# Design review: a minibinder against a DUF4352 domain-containing protein

The target is a DUF4352 domain-containing protein from Bacillales.

Target sequence: MKKGLKLGFAAILTVLMLSACSEQTVVKEEASPEVQDNMDSGAEEPTVVSADKASEDTTEDTPKEVVTAAKTGDTLNVDGVKITVVDINTFEGRINEYDPLQEDHAVKINVIVDNTTAESAFVDAMNFKLFDKDGFELNAALPGDEEALSSDIPAGKKTKGALYFDVPQQEGTWELHYESMMSIDGQPAVWEVEPK

Starting binder: SNEEDEEIMEEIIRLFGEVMEVKRAFAEGDPEAIEARIEVKEEVEEFLEDILKGDYSSPAYQRAIRFGLLFLKVLDKIAQ

Here is the predicted structure of the unmutated complex.
């Protein structure tokens, strides 16, 4: 149609505000890779680790340090969908000839998605974004002989999958973000991963 | 795996962005959000109609169906 979205509509919305209201809850799972559990027990622990002694003075004794820099290997629980970033490696397989790489190489990120909710959950590679060390979003890569994660996971079940990104040769830290499209406030789950 | 699959994926990406913009517009109370939702919902419905005429065994088509249904679900939910 000739009216597409109004530009003012998009330009004004760039202001990342606020999200003051309801937010998706992301909780880092602290237990070591537990045996397979379909129930969430141990949900409270993340808030226990007090800050270092150095922040004793600021006093609140760190009641809100839910701050957790999840890293490769860690599991984040996003409203009952538990996502583990298993590893990240250089991807040496074939890239689709209609979507060649534009950066230096591809990486493959292996994940496990465990749907502990009572409903099915659709999780797809497009729910994930990778940001480079400077905060720029990197493009997905399209493998030629493999499929990226795209799974409608029944209640109580889990799947393994992979994400593929077209990446520069770079040092520092990358951030992998996950956000469900059903999320109201868009607070992403974030893992810090080492560039490969 | 062919040019048609790539075109389907490009359209999924485009619609994904439009749905997210409508969602944001509703959250911010933009007066144009209601009309935008109607227009984007019609685009998603047309996309699904076209996909449903195609090869249901193709992974790209199956992915398109899943996204189209998800987009409708999101668009319905934000209007409530």
């Amino acid at each position: 149609m000739k009216k597409g979205l109004k530009l003012g509509f998009a330009a004004i919305l760039t202001v990342l505000m606020l999200s003051a209201c309801s937010e998706q809850t992301v909780v880092k799972e602290e237990a070591s890779p537990e045996v397979q559990d379909n129930m969430d027990s141990g949900a409270e622990e993340p808030t226990v680790v007090s800050a270092d002694k150095a922040s004793e003075d600021t006093t609140e004794d760190t009641p809100k340090e839910v701050v957790t820099a999840a890293k490769t290997g860690d599991t984040l629980n996003v409203d009952g969908v538990k996502i583990t970033v298993v590893d990240i490696n250089t991807f040496e397989g074939r890239i689709n000839e209609y979507d060649p790489l534009q950066e230096d190489h591809a990486v493959k990120i292996n994940v496990i998605v465990d749907n502990t909710t009572a409903e099915s959950a659709f999780v797809d590679a497009m729910n994930f974004k990778l940001f480079d060390k400077d905060g720029f979003e990197l493009n997905a890569a399209l493998p030629g002989d493999e499929e990226a994660l795209s799974s409608d996971i029944p209640a109580g079940k889990k799947t393994k999958g992979a994400l593929y990104f077209d990446v520069p040769q770079q040092e520092g830290t990358w951030e992998l973000h996950y956000e469900s499209m059903m999320s109201i406030d868009g607070q992403p789950a974030v893992w810090e991963v080492e560039p490969k | 795996s062919n040019e048609e699959d790539e075109e389907i994926m490009e359209e999924i990406i485009r619609l994904f962005g439009e749905v997210m913009e409508v969602k944001r517009a509703f959250a911010e109370g933009d007066p144009e959000a209601i009309e935008a939702r109607i227009e984007v919902k019609e685009e998603v419905e047309e996309f699904l109609e076209d996909i449903l005429k195609g090869d249901y065994s193709s992974p790209a088509y199956q992915r398109a169906i899943r996204f189209g249904l998800l987009f409708l679900k999101v668009l319905d939910k934000i209007a409530q």

All structures and changes in binding described here come from computation, not experiment.

## The central helices and the target's hydrophobic patch

The first mutant changes binder methionine 9 to leucine and proline 59 to tyrosine. Met9, in helix 1, rests against target Met126, while Pro59, in helix 3, has no stable partner. The mutant underperforms the starting design in silico and is set aside. It cannot be placed reliably on the target, so contacts offer no explanation.

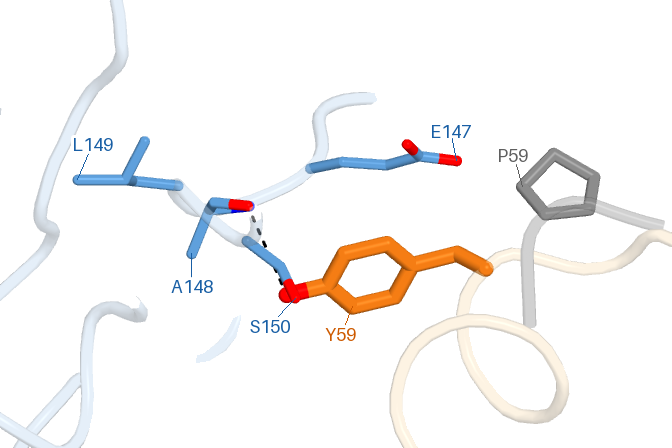
Proline 59 to tyrosine near target Glu147 to Ser150, with the old side chain gray, the new one orange and target residues blue. Here and below, any dashes link polar atoms that lie close in one sampled model; the description keeps to bonds found in a majority of the models.

Next come phenylalanine 16 to leucine and phenylalanine 67 to tyrosine. Phe16 lies against target Met126 and Met181, and Phe67 against target Phe122, Asp124 and Met126. The predicted effect is strongly negative, and neither change is kept. No dependable pose emerges. Leucine may fill the patch less well, or the tyrosine hydroxyl may be costly to bury.

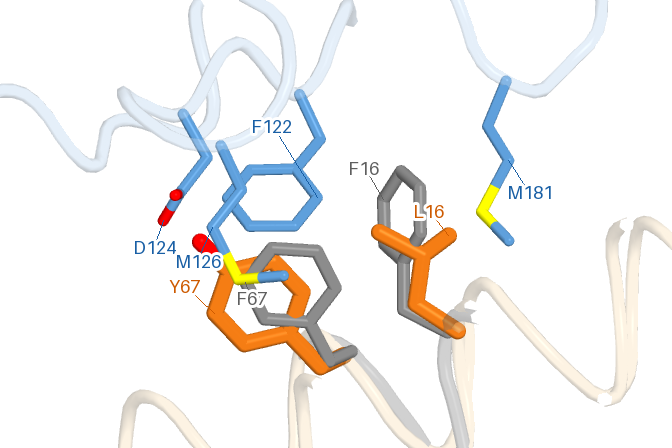
Phenylalanine 16 to leucine and phenylalanine 67 to tyrosine, overlaid on the earlier pose, with target Phe122, Asp124, Met126 and Met181.

Within helix 3, alanine 64 to glycine accompanies phenylalanine 67 to methionine. Ala64 makes no lasting contact, whereas Phe67 meets target Phe122, Asp124 and Met126. This mutant outperforms the start by a wide margin in silico and becomes the working design. Met67 stays against target Phe122 and Asp124. The binder shifts, its Asn2 gaining hydrogen bonds to target Asn96 and Glu97 as its Leu70 leaves target Met182. Flexible methionine may let the helix settle better than a rigid ring does, though the glycine could also contribute.

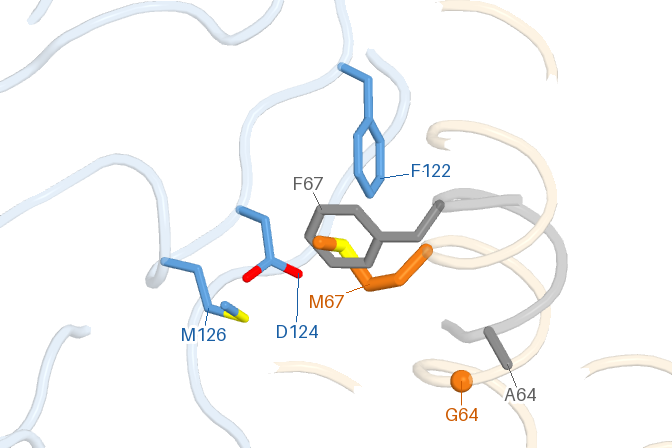
Phenylalanine 67 to methionine and alanine 64 to glycine, with target Phe122, Asp124 and Met126.

Glutamate 21 to alanine is paired with leucine 70 to glutamine. Glu21, in helix 1, has no regular partner; Leu70, in helix 3, touches target Phe122 and Met181. The predicted effect is positive, and both changes join the working design. Gln70 keeps those neighbors and Ala21 grazes target Val15. In the adjusted pose, binder Ala25 reaches target Val15 and binder Met67 reaches target Met181. Glutamine may suit a partly exposed site, or losing a charge may ease helix 1 toward a hydrophobic surface.

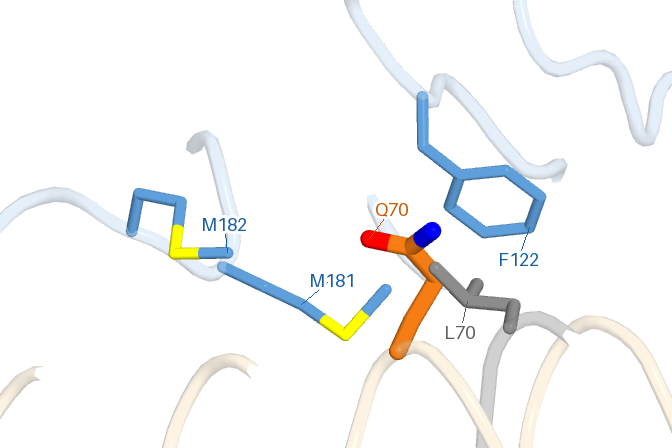
Leucine 70 to glutamine, with target Phe122, Met181 and Met182.

## Helix 1 and the surrounding target loops

The next changes are glutamate 6 to methionine and isoleucine 13 to threonine. Glu6 leans on target Tyr98, and Ile13 on target Met126. In silico the mutant matches the working design, which stays unchanged. Met6 still meets Tyr98, while the smaller Thr13 only brushes Met126. Either that packing matters little or the changes offset each other.

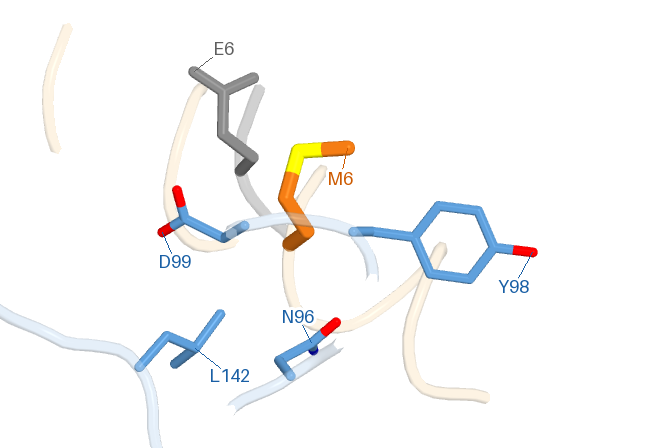
Glutamate 6 to methionine, with target Asn96, Tyr98, Asp99 and Leu142.

Phenylalanine 16 to tyrosine comes with glutamate 28 to alanine. Phe16 contacts target Met126 and Met181; Glu28, in the loop after helix 1, lies along target Met17, Leu18 and Ser19. The predicted effect is neutral, and the pair is not adopted. Tyr16 retains both methionines, Ala28 loses its partners, and binder Ala25 leaves target Val15. These outer contacts may contribute little.

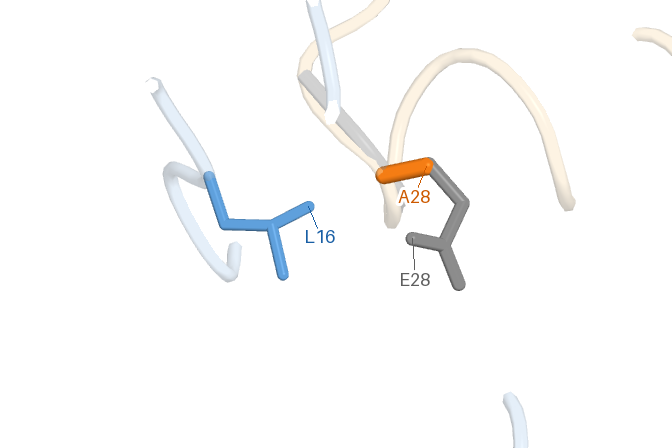
Glutamate 28 to alanine near target Leu16, with the old binder overlaid on the new pose.

Another mutant combines methionine 20 to lysine with phenylalanine 26 to tryptophan. Met20 touches target Met181, and Phe26 has no consistent contact. Computed performance is about level, so the working design stands. Lys20 sits near the like charge of target Lys129, Trp26 finds no partner, and binder Ala25 and Ala27 lose target Val15 and Ile184, respectively. The contacts do not explain why this is tolerated.

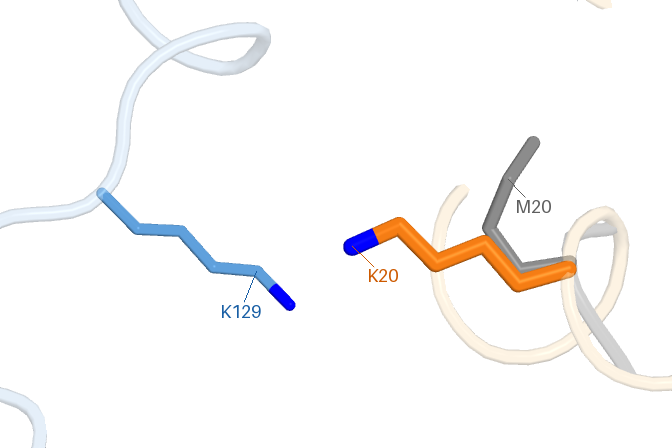
Methionine 20 to lysine near target Lys129, with the old binder overlaid on the new pose.

Glutamate 7 to tyrosine is tried with lysine 23 to asparagine. Glu7 skims target Met1; Lys23 hydrogen-bonds to the backbone of target Met181 and Ser183 and rests against target Ile184. The mutant underperforms severely in silico and is dropped. Tyr7 has no stable partner, but Asn23 preserves the lysine's contacts. Binder Glu6 gains target Asp99, while binder Ala25 and Glu28 lose contacts with target Val15, Met17 and Leu18. Lysine's reach or charge may matter beyond the hydrogen bonds themselves, although Tyr7 could share responsibility.

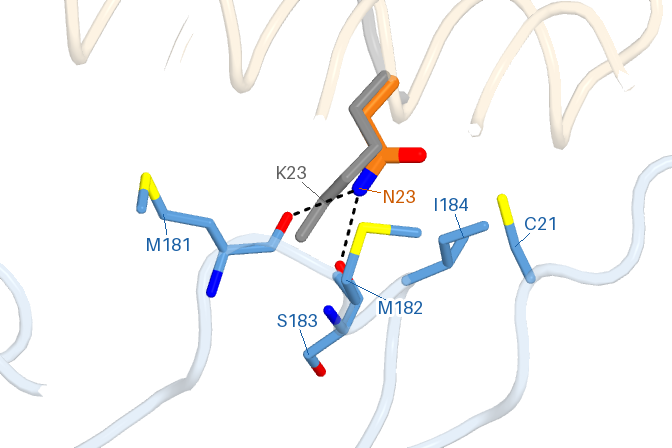
Lysine 23 to asparagine near target Cys21 and Met181 to Ile184, with the old binder overlaid on the new pose.

## The binder's ends and helix 2

Asparagine 2 to threonine and lysine 77 to arginine alter opposite ends of the chain. Asn2 engages target Asn96, Glu97 and Tyr98, and Lys77 lies against target Met182. Predicted binding hardly moves, and neither change is retained. Thr2 maintains the hydrogen bonds, Arg77 only grazes Met182, and some packing around the far end of helix 1 disappears. Another small polar residue seems able to serve at position 2.

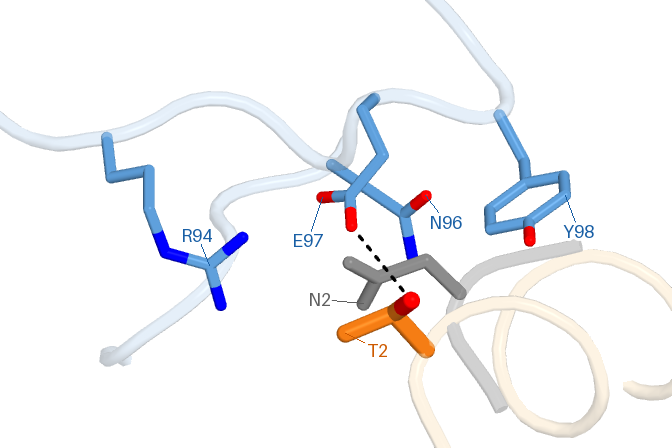
Asparagine 2 to threonine, with target Arg94, Asn96, Glu97 and Tyr98.

Glutamate 6 to methionine returns, now with phenylalanine 16 to methionine. Glu6 adjoins target Tyr98, and Phe16 target Met126 and Met181. The mutant performs on a par with the working design in silico and does not replace it. Both new residues keep these partners, suggesting that position 16 can do without an aromatic ring.

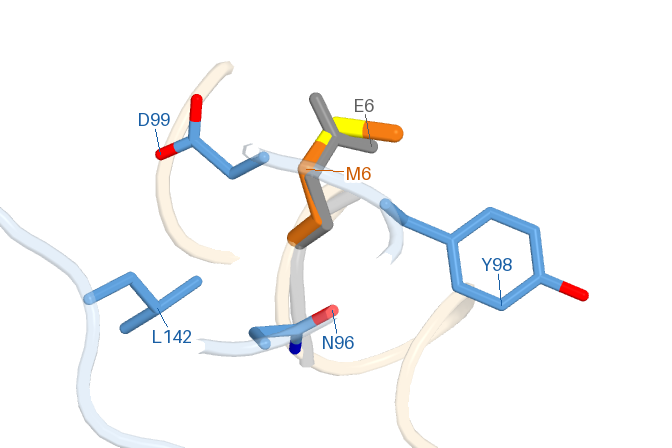
Glutamate 6 to methionine near target Asn96, Tyr98, Asp99 and Leu142, with the old binder overlaid on the new pose.

Glutamate 4 to proline, in helix 1, is combined with glutamate 32 to alanine, in helix 2. Neither glutamate steadily touches the target. Here the predicted effect is negative, and both changes are discarded. The new residues also lack partners, but binder Asn2 loses its hydrogen bond and packing with target Glu97. Proline may disturb the start of the helix, though the lost charges could matter too.

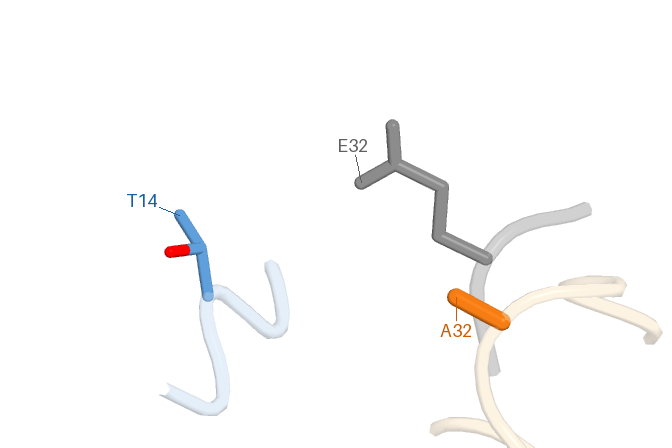
Glutamate 32 to alanine, with target Thr14.

The following pair is methionine 9 to glycine and glutamate 46 to arginine. Met9 now only brushes target Met126, and Glu46, in helix 2, has no regular contact. This mutant underperforms in silico, leaving the working design in place. Neither replacement engages the target, and binder Ala25 slips off target Val15. Glycine may loosen helix 1; since the Leu9 mutant also fares worse, methionine itself may be useful, but neither mutant isolates it.

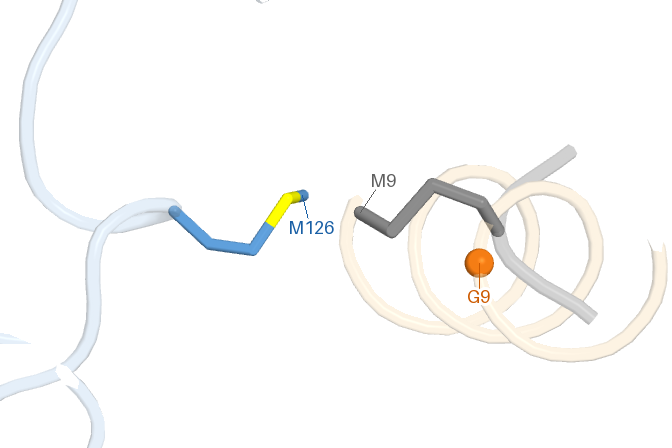
Methionine 9 to glycine, with target Met126.

## The rim and the target's Met181 loop

Glutamate 6 to leucine accompanies glutamate 28 to aspartate. Glu6 contacts target Tyr98, and Glu28 target Met17 to Ser19. With an essentially neutral predicted effect, the pair is left out. Leu6 spreads across target Tyr98, Asp99 and Leu142, while binder Asp28 and Ala25 lose their partners. Gains at one end of helix 1 may balance losses at the other, or both may be minor.

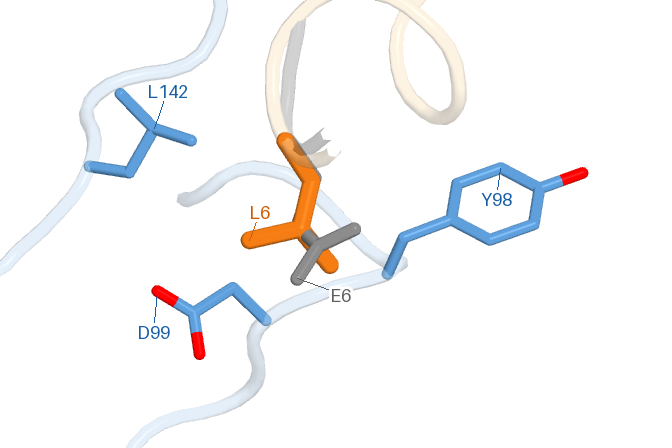
Glutamate 6 to leucine near target Tyr98, Asp99 and Leu142, with the old binder overlaid on the new pose.

Lysine 23 to arginine is paired with glutamine 70 to phenylalanine. Lys23 bonds to the backbone of target Met181 and Ser183 and touches target Ile184; Gln70 meets target Phe122 and Met181. In silico the mutant underperforms and is not carried forward. Arg23 keeps the hydrogen bonds but lies against Met181 instead of Ile184, and Phe70 adds target Met182. Binder Val19 gains target Met181 as binder Met67 loses it. The bulkier residues may be rearranging the central packing unfavorably.

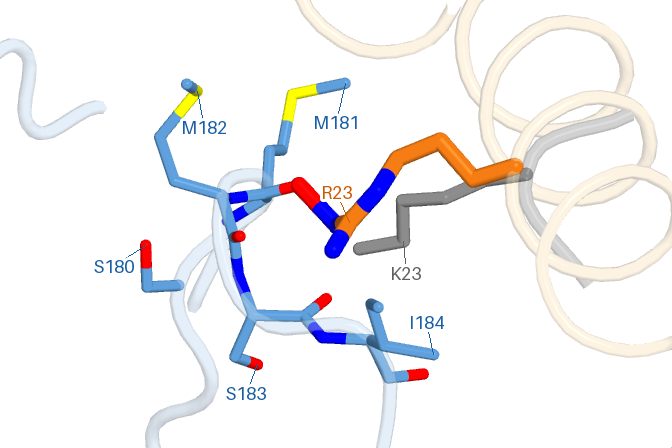
Lysine 23 to arginine, with target Ser180 to Ile184.

Alanine 25 to valine comes with aspartate 50 to valine. Ala25 touches target Val15, while Asp50, in helix 2, has no lasting partner. The prediction shows no appreciable difference, and the working design is retained. Val25 meets target Ile12 instead, Val50 stays unengaged, and binder Glu28 loses target Met17. This edge appears to accept several arrangements.

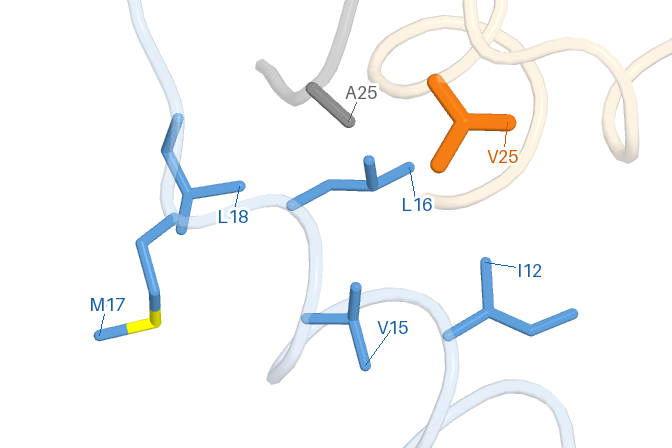
Alanine 25 to valine, with target Ile12 and Val15 to Leu18.

## The whole interface

The best design carries glutamate 21 to alanine, alanine 64 to glycine, phenylalanine 67 to methionine and leucine 70 to glutamine. It far outperforms the start in silico, and its interface is confidently predicted.

Final binder: SNEEDEEIMEEIIRLFGEVMAVKRAFAEGDPEAIEARIEVKEEVEEFLEDILKGDYSSPAYQRGIRMGLQFLKVLDKIAQ

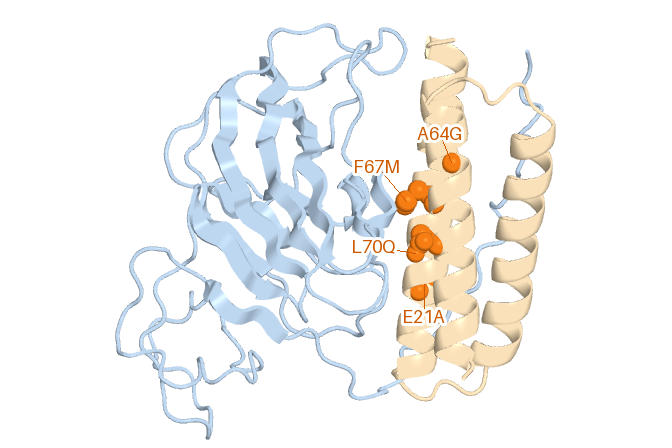
The final complex, with the target pale blue, the binder pale orange and side chains that differ from the start as orange spheres.

The predictions favor a largely hydrophobic binder face over target Phe122, Met126, Met181 and Met182, supplied by Ile12, Ile13, Phe16, Met20, Met67, Phe71 and Val74. They prefer flexible Met67 together with Gly64, and polar Gln70 together with Ala21, although neither pair is separated. Position 16 appears to accept tyrosine or methionine as well.

Around that face, the favored design keeps Lys23 against the backbone of the target's Met181 loop and a small polar residue at position 2 beside target Asn96 and Glu97. Binder Arg63 forms a salt bridge with target Asp124 and binder Arg66 hydrogen-bonds to target Ser150, though neither is varied. Larger or more hydrophobic side chains at rim positions 6 and 25 bring no predicted gain.

The predictions argue against replacing binder Lys23 or Met9, placing tyrosine at 67 or phenylalanine at 70, and introducing proline or glycine early in helix 1. Each of these cautions rests on mutants that also carry a second change.